The target was coenzyme A pyrophosphatase.

Target sequence: MTLREPVAGPIDMDDFLARARERLLPAPLALSGEDPFAEAGDHSLNPDHPPFHDRGATRAAAVLVPIVAHHDATVLLTQRAETLRNHSGQVAFPGGKIDKEDAGPLDAALREAEEEIGLDRLFVSPIGYLPPYLTGTGFRITPVVGLVRPGFSLTLNSHEVSDAFETPLGFLMDAANHVQASREWRGLQRSFYRMPYGERDIWGATAGIIRLLYDRMYGS

Starting nanobody (VHH) binder, numbered sequentially along the chain: QVQLVESGGGLVQPGGSLRLSCAASGFSSELLYAIPMGWFRQAPGQGLEAVAAIRALLGEIYYADSVKGRFTISRDNSKNTLYLQMNSLRAEDTAVYYCAAGYAPDIPDEREYDYWGQGTLVTVSS

All structures and outcomes described here were computed rather than measured, and may not reflect real binding.

## Trial 1: A34V

The A34V mutation in CDR1 greatly decreased predicted affinity relative to the starting design, which remained the reference. Ala34 had rested against target Leu17, whereas valine contacted target Ile127, and binder Leu58 lost its own contact with Ile127. The site may have had too little room for a branched side chain.

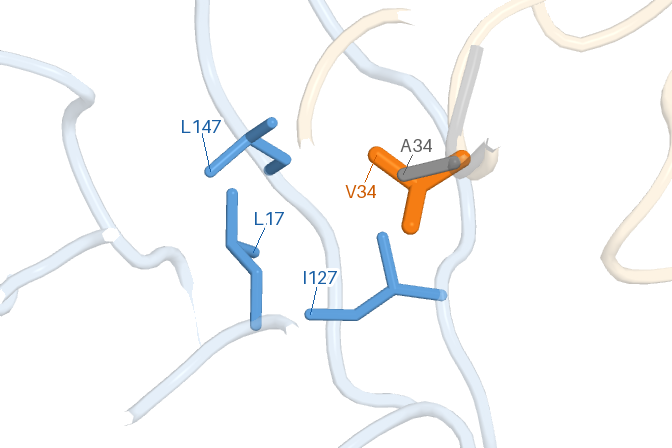
A34V with target Leu17, Ile127 and Leu147, showing the old side chain in gray, the new one in orange and target residues in blue. In every panel, a dashed line is a polar contact in that particular model; only those that persist from model to model count as bonds in the text.

## Trial 2: Y103L

The binder carrying Y103L in CDR3 fell far short of the reference in predicted binding. Tyr103 had spanned target Ala69, Ser125, Leu147, Val148 and Arg149. Leucine no longer reached Ala69 or Val148, the binder shifted, and its Ala34 left target Leu17. A smaller aliphatic group apparently could not replace the broad ring.

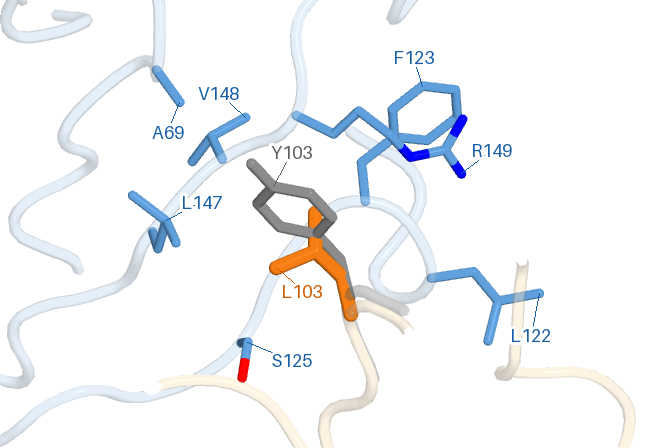
Y103L with target residues including Ala69, Ser125, Leu147, Val148 and Arg149.

## Trial 3: Y103W

Y103W was evaluated at the same position, and the prediction was neutral. Tryptophan kept the contacts with target Ala69, Leu147, Val148 and Arg149, losing only Ser125. Together with the leucine result, this suggested that a large aromatic surface mattered more than the hydroxyl group. Tyrosine was retained.

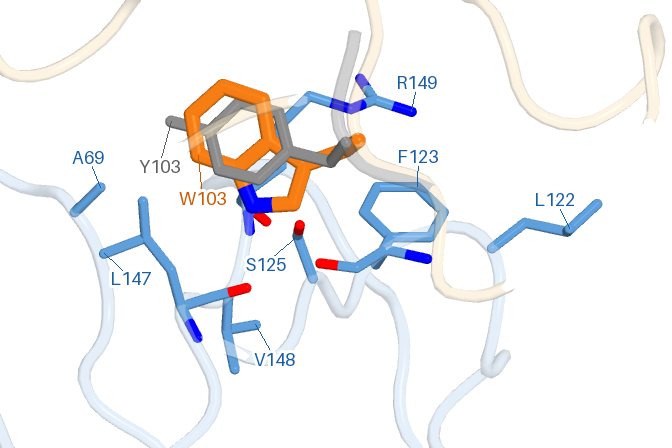
Y103W with target residues including Ala69, Ser125, Leu147, Val148 and Arg149.

## Trial 4: P36H

For P36H in CDR1, the computed verdict was strongly unfavorable. Pro36 had only grazed target Ser125, yet the histidine variant could not be placed reliably on the target. So slight a contact did not explain the loss, which may instead have reflected a role for proline in shaping the loop.

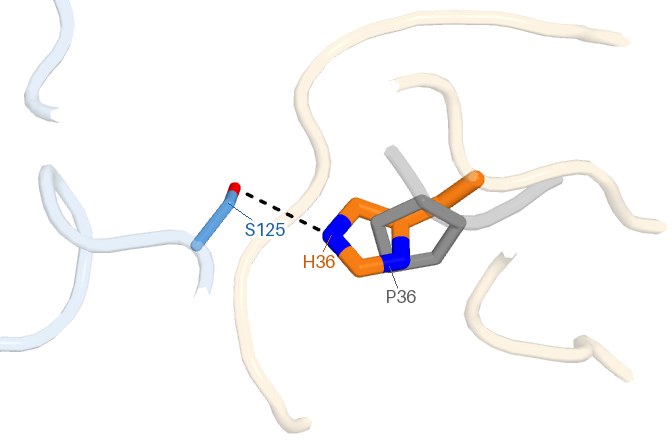
P36H beside target Ser125.

## Trial 5: E112L

After E112L in CDR3, the binder was predicted to bind much as before, and the mutation was not kept. Glutamate and leucine both lay against Leu122 in a target helix, suggesting that this contact did not depend on a negative charge.

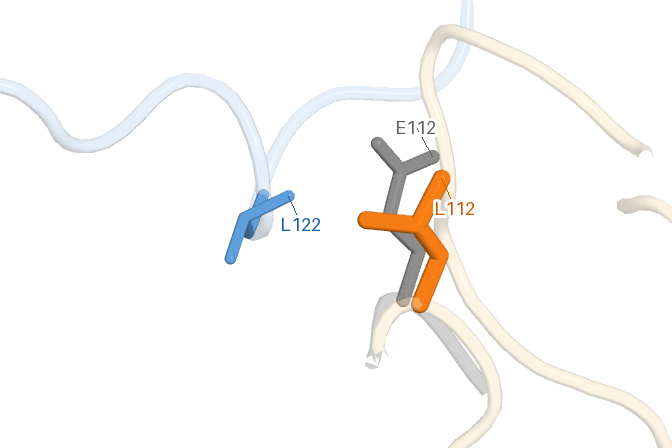
E112L beside target Leu122.

## Trial 6: D106Y

The D106Y mutation in CDR3 increased predicted affinity, and the variant became the reference. Asp106 had made no stable contact, whereas tyrosine formed hydrogen bonds to the helical target residues Asp107 and Arg121. The backbone of binder Ala104 also gained a hydrogen bond to target Ser125. The longer reach of tyrosine probably helped, as might the removal of a negative charge near Asp107.

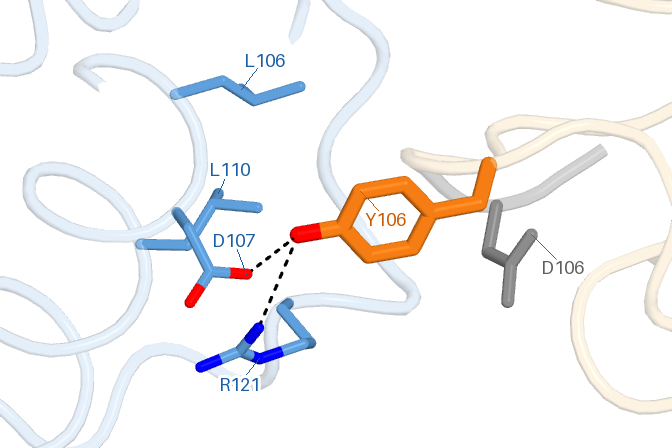
D106Y with target Leu106, Asp107, Leu110 and Arg121.

## Trial 7: S28L

The binder carrying S28L in CDR1 greatly underperformed the reference in modelled binding. Ser28 had formed a hydrogen bond to target Asp14, and with leucine no reliable binding arrangement emerged. Replacing a small hydroxyl-bearing residue with a bulky nonpolar one beside a carboxylate was the likely cause.

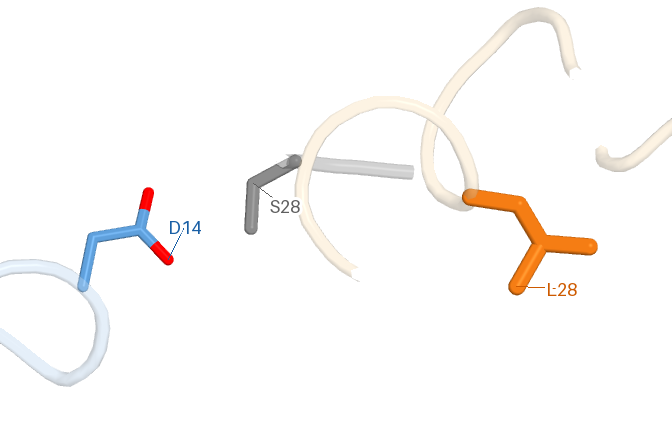
S28L near target Asp14, with the variant superimposed on the earlier design's pose.

## Trial 8: L57I

L57I in CDR2 was predicted to be favorable and joined D106Y in the reference. Isoleucine preserved the contacts of leucine with target Arg21 and Ile127 and added one with Ala20, although binder Tyr103 lost touch with target Ala69. Branching closer to the backbone may have fitted the helix bearing Ala20 and Arg21 more snugly.

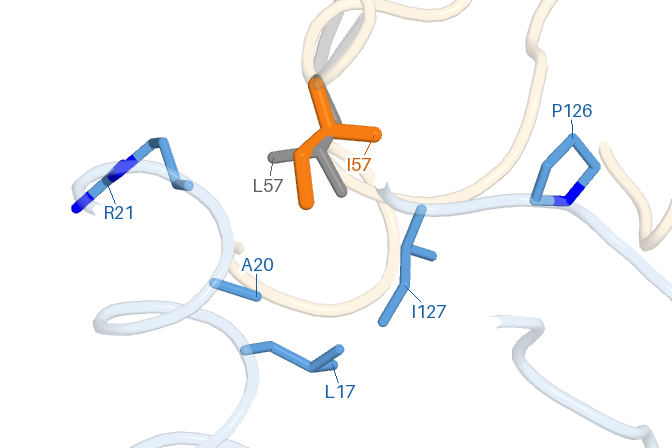
L57I with target Leu17, Ala20, Arg21, Pro126 and Ile127.

## Trial 9: Y33R

For Y33R in CDR1, the computed verdict was neutral, and the reference was unchanged. Like tyrosine, arginine lay against target Arg21, but it brought two positive charges close together. Solvent exposure or the nearby binder Glu30 may have softened the repulsion.

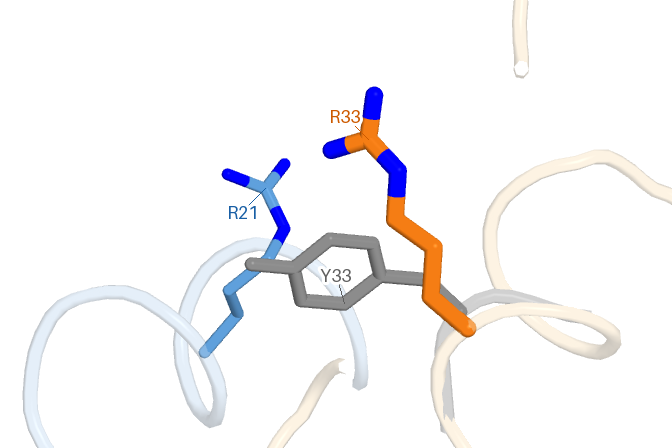
Y33R beside target Arg21.

## Trial 10: I57K

After I57K in CDR2, the binder was expected to bind more loosely, so isoleucine stayed. Lysine maintained the contacts with target Ala20, Arg21 and Ile127 and added a hydrogen bond to the backbone of target Leu24. However, binder Glu30 and Ala34 lost their respective contacts with target Asp14 and Leu17. These losses, or a positive charge beside Arg21, may have outweighed the new bond.

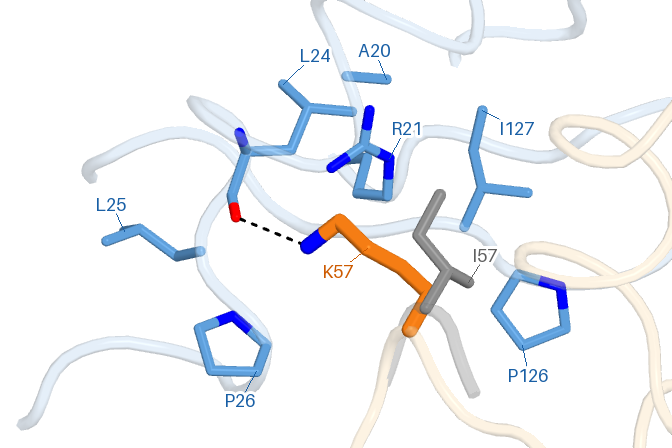
I57K with target residues including Ala20, Arg21, Leu24 and Ile127.

## Trial 11: I35L

The I35L mutation in CDR1 did not appreciably alter predicted affinity and was not adopted. Both isomers made only glancing contact with target Ser125 and Leu147. Binder Glu30 lost its contact with target Leu17 at no evident cost.

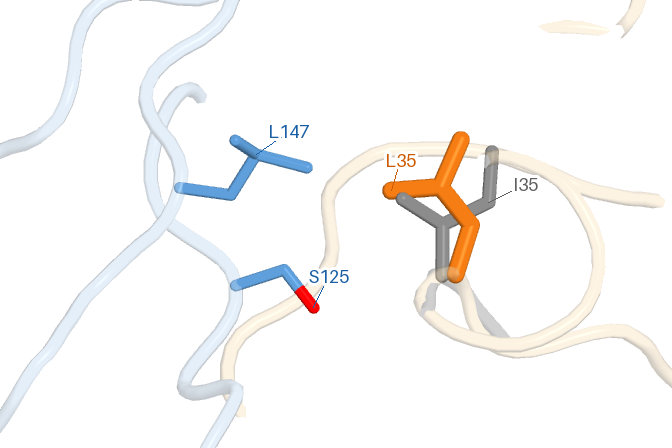
I35L with target Ser125 and Leu147.

## Trial 12: P36S

The binder carrying P36S in CDR1 ranked far below the reference in predicted binding. The marginal contact of proline with target Ser125 disappeared, and the binder moved on the target. Its Ser28 lost the hydrogen bond to target Asp14, and its Glu30 separated from target Asp14 and Leu17. Because small serine and bulky histidine both fared poorly, the backbone constraint of proline probably mattered more than its size.

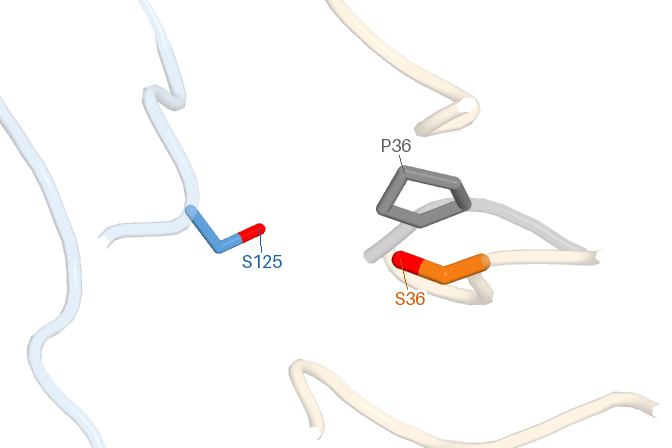
P36S beside target Ser125.

## Trial 13: D114E

D114E in CDR3 was evaluated as neutral for predicted binding, and aspartate was retained. Each acidic side chain lay against target Arg149 and formed a salt bridge with it. The flexibility of this pairing presumably accommodated the extra methylene group.

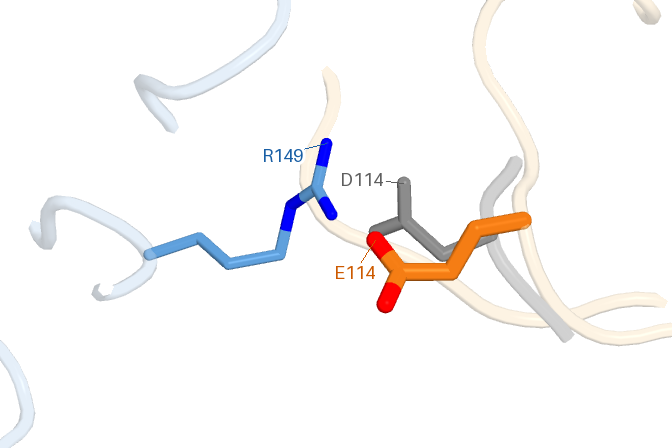
D114E beside target Arg149.

## Trial 14: L31I

For L31I in CDR1, the modelled effect on binding was neutral, leaving the reference unchanged. Leucine and isoleucine both made nonpolar contact with target Leu17. In contrast to position 57, moving the branch point brought no additional partner within reach.

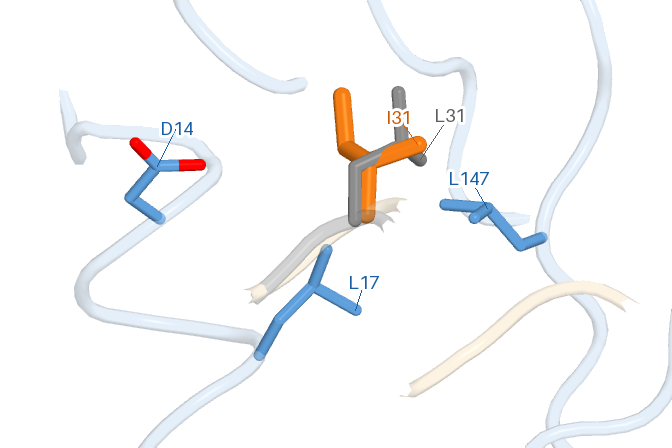
L31I with target Asp14, Leu17 and Leu147.

## Trial 15: P105E

After P105E in CDR3, the binder was predicted to bind less tightly. Pro105 had nestled against target Leu110, Arg121 and Leu122. Glutamate contacted target Leu106 and Leu110 and formed a salt bridge with Arg121, but left Leu122. Hydrogen bonds from binder Arg55 to target Ser125 and from binder Tyr106 to target Asp107 were also lost. The compact, rigid proline seemed better suited to this leucine-rich patch and was kept.

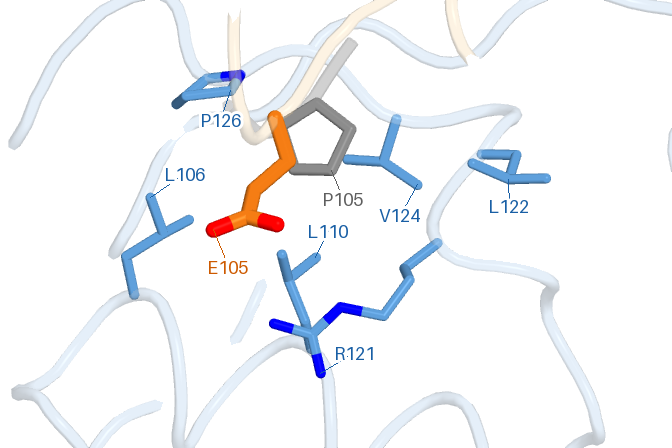
P105E with target residues including Leu106, Leu110, Arg121 and Leu122.

## Trial 16: Y33S

The Y33S mutation in CDR1 left predicted affinity about the same and was not carried forward. Serine gave up the contact of tyrosine with target Arg21 and found no stable partner. Target Ser125 gained a hydrogen bond to the backbone of binder Ala34, but lost its bond to binder Ala104 and its contact with binder Tyr103. Binder Tyr106 also settled against target Leu106 and Asp107. These changes may have offset one another.

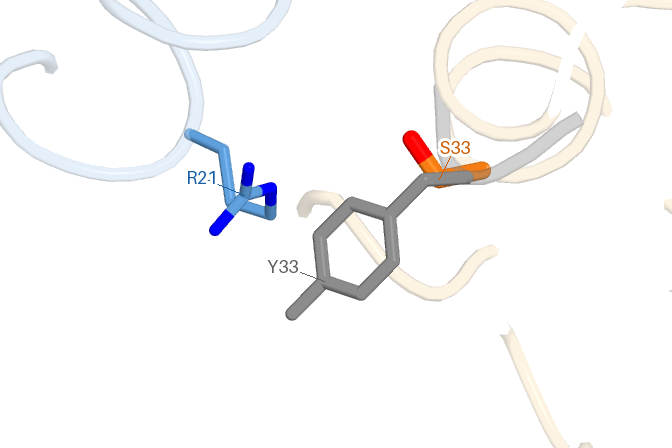
Y33S beside target Arg21.

## Final design and target preferences

The best design combined L57I and D106Y. It ranked far above the starting design in predicted binding, and its interface was modelled with confidence.

Final sequence: QVQLVESGGGLVQPGGSLRLSCAASGFSSELLYAIPMGWFRQAPGQGLEAVAAIRAILGEIYYADSVKGRFTISRDNSKNTLYLQMNSLRAEDTAVYYCAAGYAPYIPDEREYDYWGQGTLVTVSS

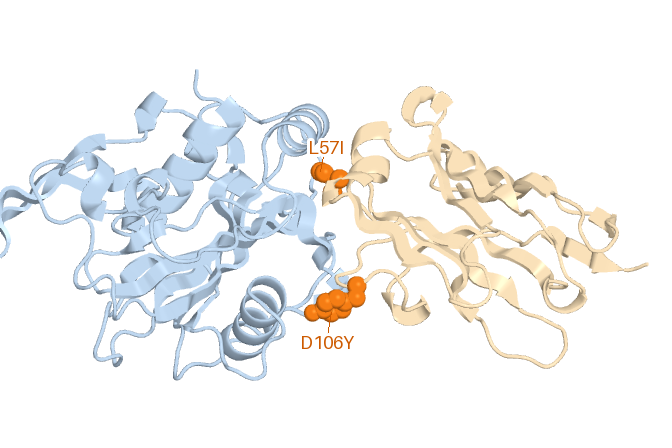
The final complex, with the target in pale blue, the binder in pale orange and the side chains introduced by L57I and D106Y as orange spheres.

In CDR3, the predictions favored a large aromatic residue at position 103 against target Leu147, Val148 and Arg149, and proline at 105 against target Leu110, Arg121 and Leu122. Tyrosine was preferred to aspartate at 106, where it retained a hydrogen bond to target Asp107 in the final model. Either acidic residue at 114 paired with target Arg149.

Along the target helix containing Asp14 to Arg21, the predictions favored binder Ser28 as a small hydrogen-bond donor, Ala34 as a small nonpolar contact and Ile57 as a branched hydrophobic one, with Pro36 probably supporting CDR1. Binder Glu30, Arg55 and Leu58 also contacted the target but were not varied, while positions 31, 33, 35 and 112 tolerated the mutations tried.

The predictions argued against added bulk at binder positions 28 and 34, a smaller aliphatic residue at 103, and replacement of Pro36. They also disfavored lysine at 57 and glutamate at 105, where a new polar interaction came with the loss of contacts elsewhere.